# A minibinder for Nostoc linckia adenylate kinase

Target, adenylate kinase from Nostoc linckia: MRIILLSDSNSIKNVQGKKLAEFYTTSYYDWQFLDDPAVVEAAKDILLKPSWIIDSFPRNLSQCRMITEFDFAIYLKLNQESGKLKEVLQYFQQQNRLTTLNASIETETLFGEILDAILPF

Starting minibinder: NLLAFLDEETIEEILDNFKDEKEKELAKEFLYEMREKGIKEFEKEGKDPEKILKSVSKEERKKILEENAMKLYRMVKSFVKEKLEELSQ

All structures and outcomes here are computed predictions, and binding has not been measured.

## The binder's helices and N-terminal loop

Trial 1 makes Met75→Asp/Lys81→Val in the binder's fourth helix and ranks worse than the starting design, which is the reference until a variant outranks it. A hydrophobic side chain becomes acidic and a basic one hydrophobic. Neither design docks in a reliable position, so contacts cannot explain the difference.

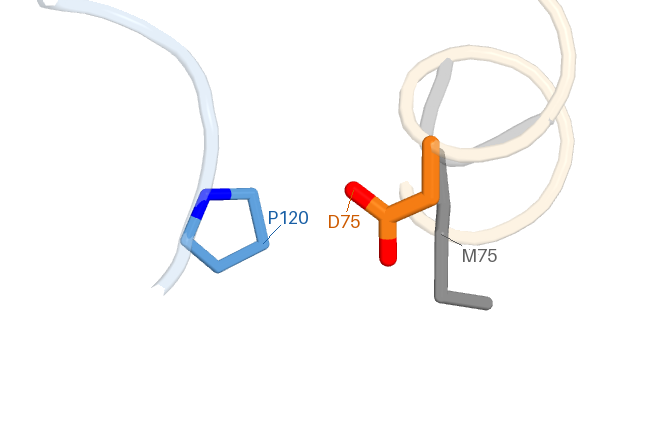
Met75→Asp near target Pro120, with the old binder laid onto the new pose, the old side chain gray, the new one orange and target residues blue. Here and below, any dashes link polar atoms that lie close in one sampled model; the discussion ignores those that don't recur across predictions.

Trial 2, Asn1→Gln/Lys37→Asp/Phe79→Tyr, is predicted to be damaging. It lengthens the amide in the N-terminal loop, reverses a charge in the second helix and adds a hydroxyl in the fourth. The placement on the target remains uncertain.

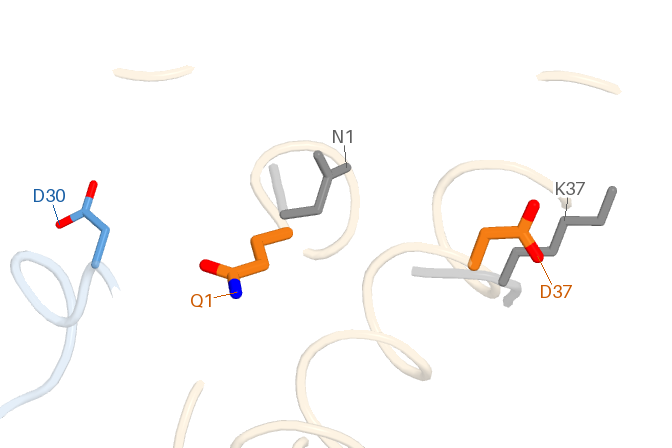
Asn1→Gln/Lys37→Asp and target Asp30, with the old binder superimposed on the new pose.

In trial 3, Glu33→Ala also ranks worse. Alanine generally suits a helix, but removing this charge from the second helix yields no dependable interface to interpret.

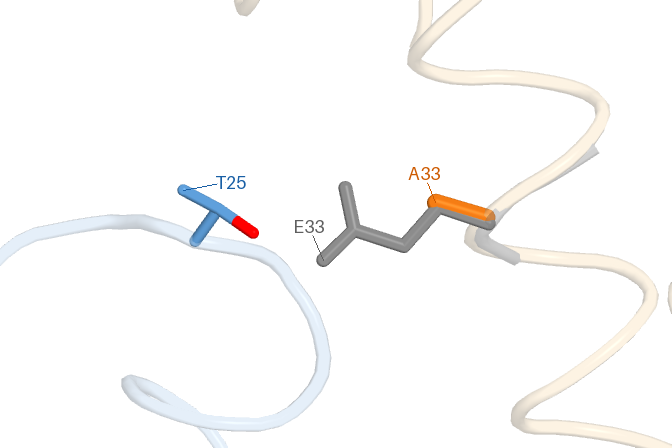
Glu33→Ala with target Thr25.

With Glu33→Asp/Lys71→Ser/Met75→Leu in trial 4, the modelled interaction gets weaker. An acid is shortened, a positive charge is removed and a hydrophobic side chain becomes branched, but the docking is still too doubtful to suggest a cause.

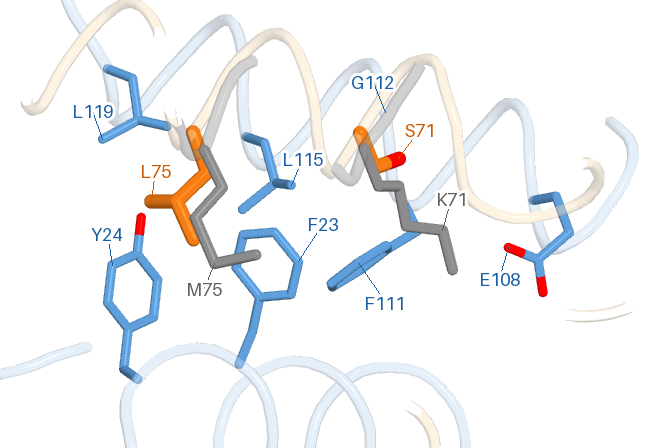
Lys71→Ser/Met75→Leu near target Phe23, Tyr24, Phe111, Leu115 and Leu119, with the old binder overlaid on the new pose.

Trial 5, Glu45→Asp/Lys81→Pro, is predicted to destabilize the complex. Proline cannot donate a backbone hydrogen bond and may disturb the fourth helix, though without a trustworthy pose that is only a guess.

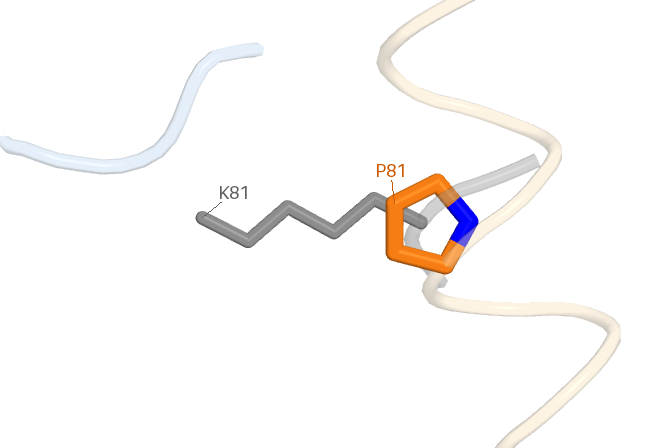
Lys81→Pro, with the old binder laid onto the new pose and no target residue near enough to draw.

Leu2→Phe/Glu45→Met, in trial 6, ranks worse. Adding hydrophobic surface to the N-terminal loop and second helix does not settle the binder on the target. The starting design is still the reference.

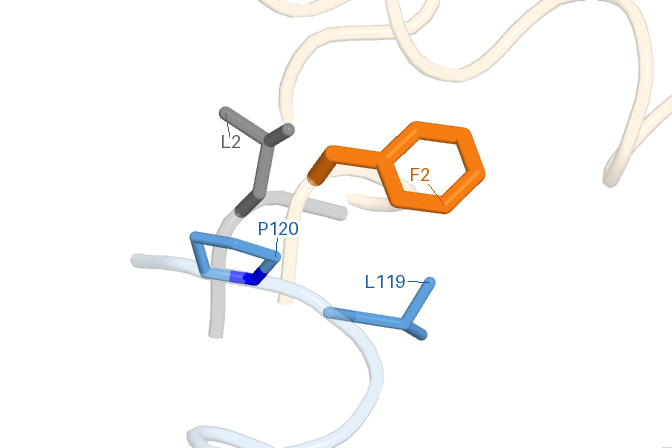
Leu2→Phe with target Leu119 and Pro120.

Trial 7, Glu41→Asn/Glu82→Ala, is predicted to stabilize the complex and becomes the reference. A credible pose now appears. Asn41, in the binder's second helix, rests against target Phe111 and Leu115, while Ala82 in the fourth just grazes target Pro50. Burying a charge against hydrophobic residues is costly, so a neutral residue at 41 plausibly fits better, although the two mutations are not tested separately.

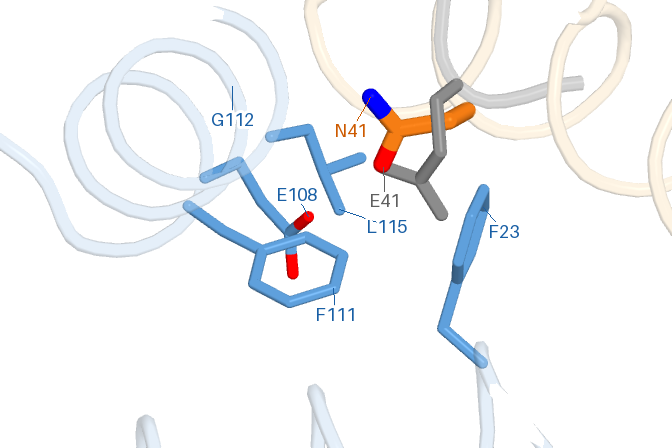
Glu41→Asn among target Phe23, Glu108, Phe111, Gly112 and Leu115.

## The fourth helix and its neighbours

Trial 8 introduces Gly38→Ala/Met75→Ile/Ser78→Val and ranks better, so all three carry forward. In the second helix, Gly38 only brushes target Phe23, whereas the methyl of Ala38 packs against it. Alanine also favors a helix more than glycine does. Ile75 keeps methionine's hydrophobic partners, target Met1, Tyr24 and Leu119. Val78 gives up serine's hydrogen bonds to the backbone of target Met1 and Pro50 and leans on Pro50 and Ser51 instead.

Elsewhere, binder Asn41 reaches target Phe23 and binder Lys81 leaves target Pro50. Binder Lys44 settles against target Glu108, close to the like charge of target Lys19. The gain cannot be assigned to any one mutation.

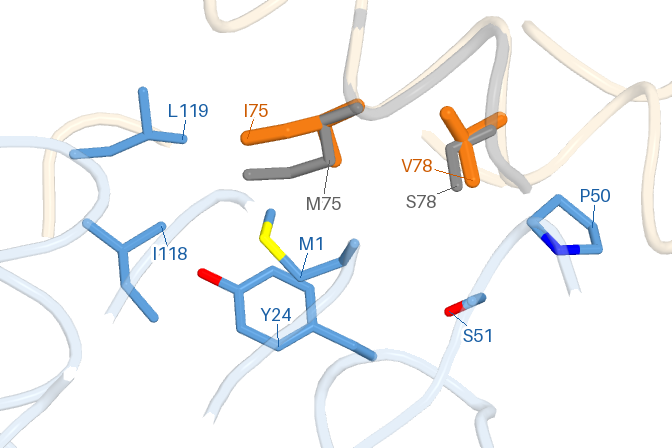
Met75→Ile/Ser78→Val with target Met1, Tyr24, Pro50, Ser51, Ile118 and Leu119.

Thr10→Gln/Ile64→Val/Val78→Ser, in trial 9, is predicted to be advantageous and gives the next reference. Position 10, in the first helix, has no lasting contact with the target in either form. Val64 keeps isoleucine's contact with target Phe121 and adds Pro120. The restored Ser78 again hydrogen-bonds to the backbone of target Met1 and Pro50, which suggests that valine was not essential to the previous gain. Binder Lys81 returns to target Pro50, while binder Asn1 loses target Leu115, and binder Leu3 and Asn41 lose target Phe23.

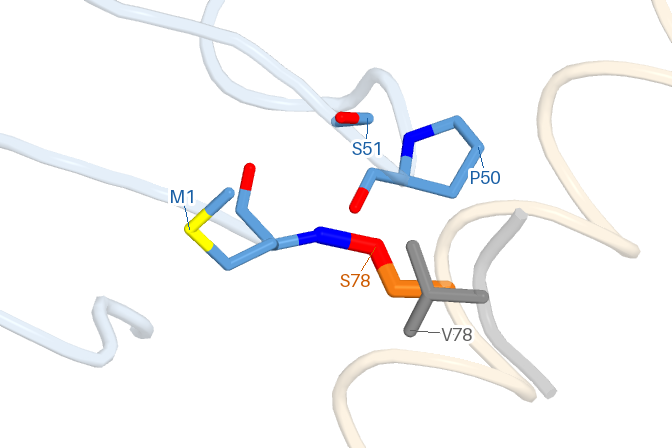
Val78→Ser beside target Met1, Pro50 and Ser51.

In trial 10, Lys44→Asn/Asn68→Val makes the modelled interaction weaker and is dropped. Asn44 packs on target Glu108, which lysine only skims in the reference, and position 68 shifts from target Pro120 to Leu119. These contacts do not explain the decline. Losing a positive charge near a glutamate could matter, as could valine's modest preference for helices.

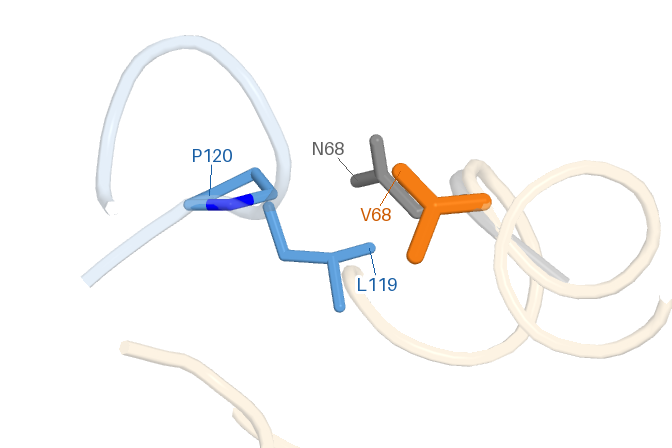
Asn68→Val with target Leu119 and Pro120.

Lys71→Arg, trial 11, is predicted to be tolerated and ranks about level with the reference, which keeps its lysine. Both side chains lie against target Phe72 and Leu119 and hydrogen-bond to the backbone of Ile118. A long stem ending in a hydrogen-bond donor appears to serve in either form.

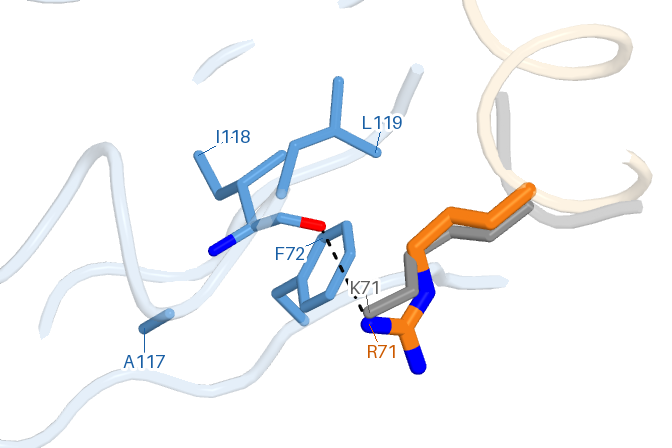
Lys71→Arg with target Phe72, Ala117, Ile118 and Leu119.

Trial 12, Phe79→Met, ranks far better and becomes the reference. Phenylalanine sits against target Thr25, whereas methionine packs on Tyr24. The effects spread across the interface. Binder Asn1 regains target Leu115 and forms a hydrogen bond from its backbone to target Asp116, and binder Leu3 regains target Phe23. Meanwhile, binder Lys37 loses hydrogen bonds to target Thr25 and the Phe23 backbone, and binder Val64 leaves target Pro120.

This single mutation earns the credit. A likely reason is that flexible methionine fits against the tyrosine ring and lets the whole binder seat itself better than a rigid phenyl group allows.

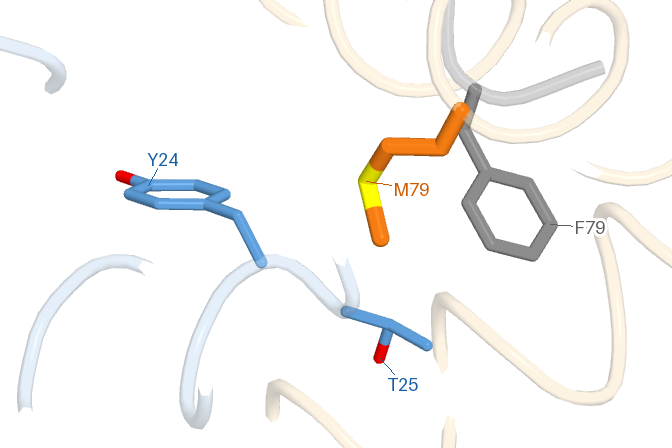
Phe79→Met beside target Tyr24 and Thr25.

## Around the target's C-terminal tail

Trial 13, Leu2→Phe/Glu45→Asp/Val56→Tyr, is predicted to destabilize the complex strongly and is not kept. Phe2 retains leucine's packing on target Leu119 and Phe121 and its backbone hydrogen bond with Pro120. Tyr56, in a binder loop, touches target Phe121 as valine does. Asp45 stays against target Glu108 and Thr109 and gains a hydrogen bond to Thr109, but it also lies near the like charge of Glu106. Repulsion or crowding by the new rings may be responsible, though the largely preserved contacts do not settle it.

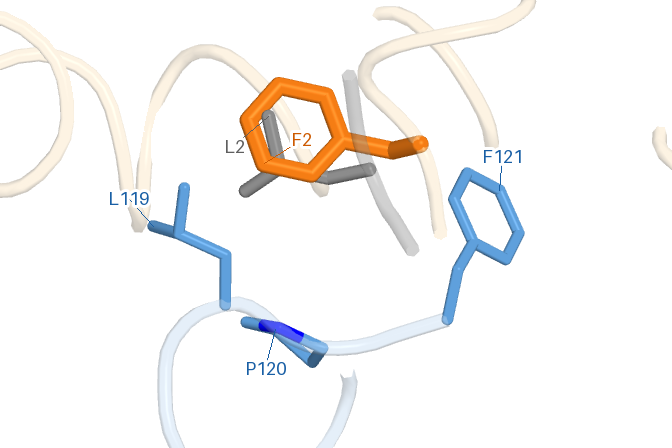
Leu2→Phe with target Leu119, Pro120 and Phe121.

With Asn1→Met/Leu2→Met/Lys44→Met in trial 14, the modelled interaction gets much weaker. In the reference, binder Asn1 hydrogen-bonds to the backbone of target Leu115 and Leu119, and its own backbone bonds to Asp116 and the Phe121 backbone. Methionine here packs on Leu115 and Leu119 but makes none of those bonds. Met2 keeps its packing yet loses the backbone bond with target Pro120. Met44 stays on target Glu108 and removes the charge near Lys19. Any benefit from that is probably outweighed by the lost hydrogen bonds, and the reference stands.

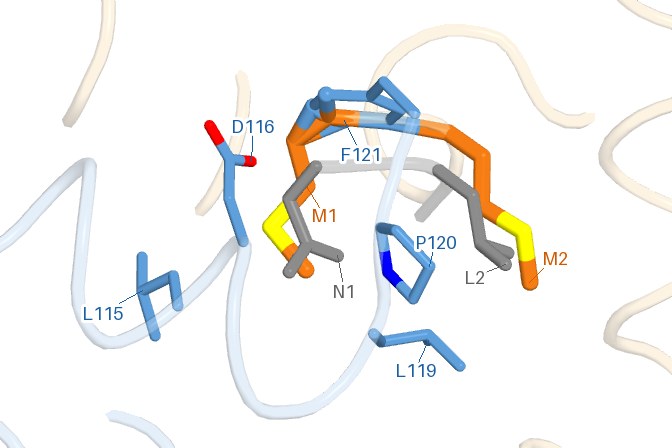
Asn1→Met/Leu2→Met with target Leu115, Asp116, Leu119, Pro120 and Phe121.

Asn1→Leu/Lys81→Glu, in trial 15, ranks far worse and is discarded. Leucine resembles asparagine in size, but its side chain cannot hydrogen-bond, and it touches only target Phe121. Its neighbours loosen too: binder Leu2 loses target Leu119 and the bond with Pro120, and binder Phe5 loses target Phe121. Glu81 rests on target Pro50 just as lysine does. The pattern points to Asn1 as an anchor for the loop, although it is never mutated alone.

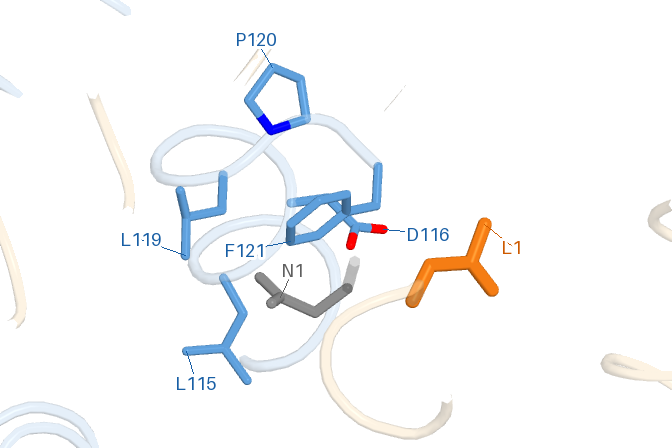
Asn1→Leu with target Leu115, Asp116, Leu119, Pro120 and Phe121.

## The Tyr24 patch and the target's C-terminal helix

Trial 16, Met79→Thr, is predicted to be severely damaging, so methionine stays. Threonine makes only glancing contact with target Tyr24 and Thr25. Binder Met34 also loses target Phe23, and binder Glu45 loses target Glu108. Alongside the phenylalanine result, this suggests that position 79 needs both reach and flexibility, with threonine too short and the ring too rigid.

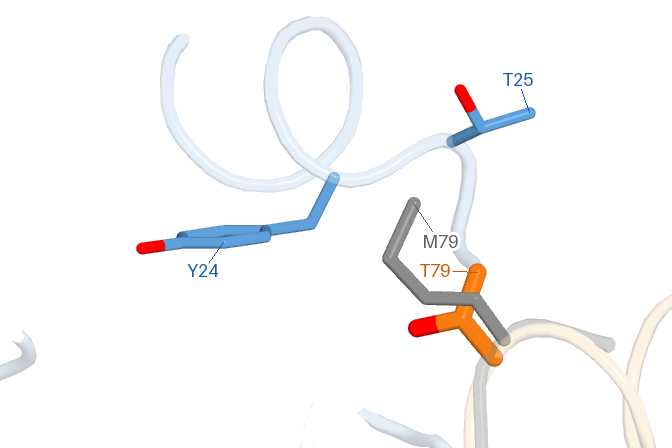
Met79→Thr beside target Tyr24 and Thr25.

Trial 17, Asn41→Gln/Glu85→Tyr, is predicted to stabilize the complex and becomes the reference. Gln41 keeps the packing on target Phe111 and, being one methylene longer, forms hydrogen bonds to both the side chain and backbone of Glu108. Tyr85, near the end of the fourth helix, replaces glutamate against target Pro50, and aromatic rings often stack well on proline. Binder Asn1 gains a side-chain hydrogen bond to target Asp116, while binder Lys81 leaves Pro50. Either mutation, or both, could account for the gain.

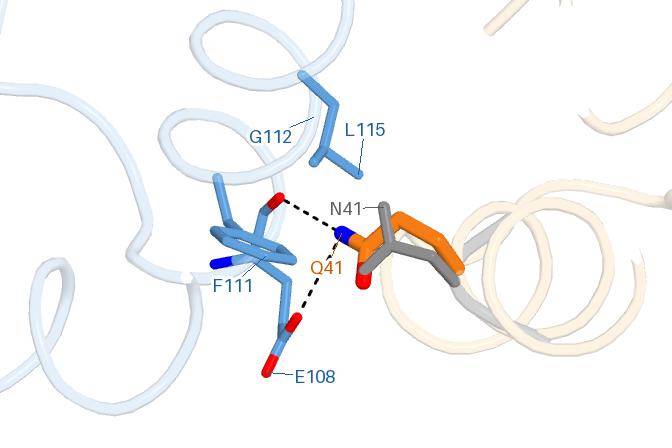
Asn41→Gln with target Glu108, Phe111, Gly112 and Leu115.

In trial 18, Asn1→Tyr/Leu2→Trp/Lys37→Trp ranks far worse, and the binder no longer docks reliably. Bulky rings replace the Asn1 anchor, the leucine nestled against target Leu119, Pro120 and Phe121, and a lysine that lies on target Phe23 and hydrogen-bonds to the Glu22 backbone. Crowding and lost hydrogen bonds are plausible causes, but no dependable new contacts are available to confirm them.

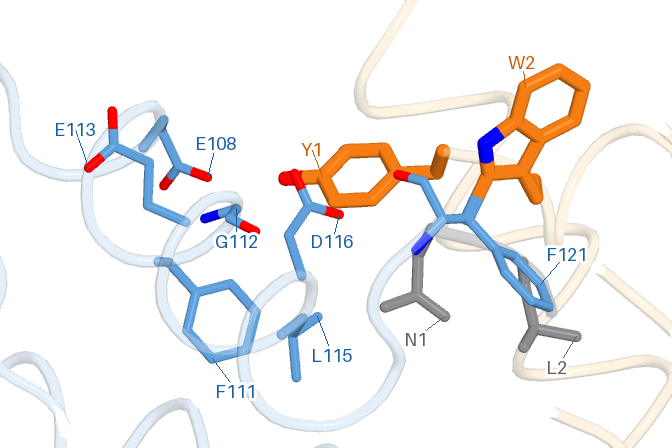
Asn1→Tyr/Leu2→Trp with target residues including Phe111, Leu115, Asp116 and Phe121.

## What this target wants from a binder

The best design is the reference from trial 17. It ranks far better than the start, has a confidently predicted interface, and carries Thr10→Gln/Gly38→Ala/Glu41→Gln/Ile64→Val/Met75→Ile/Phe79→Met/Glu82→Ala/Glu85→Tyr.

Final sequence: NLLAFLDEEQIEEILDNFKDEKEKELAKEFLYEMREKAIKQFEKEGKDPEKILKSVSKEERKKVLEENAMKLYRIVKSMVKAKLYELSQ

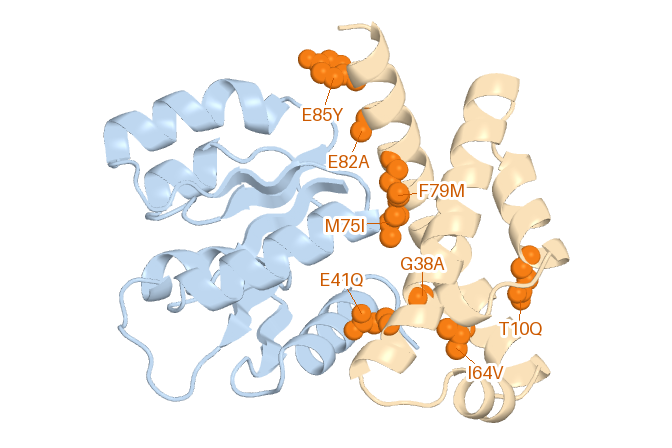
The whole final complex, with the target pale blue, the binder pale orange and side chains that differ from the start as orange spheres.

The predictions favor hydrophobic cover for target Phe23, Tyr24 and Leu119, supplied by binder Leu2, Leu3, Met34, Leu72, Ile75 and Met79. The clearest preference is for a long, flexible, nonpolar side chain at 79. Target Phe121 is surrounded by binder Leu2, Phe5, Val56, Glu60, Arg61 and Val64, and binder Tyr85 covers target Pro50.

Around this packing, the predictions favor well-placed hydrogen-bonding groups on the binder: asparagine at 1 for target Leu115, Asp116 and Leu119, a neutral amide at 41, with glutamine reaching target Glu108, and serine at 78 for the target Met1 backbone. Lysine or arginine serves at 71 to meet the target Ile118 backbone.

They disfavor a short side chain or rigid ring at binder position 79. On less direct evidence, from combined mutations, it is also best to avoid hydrophobic replacements for Asn1, aromatic bulk at position 2, and acidic residues beside target Phe111 or Glu106.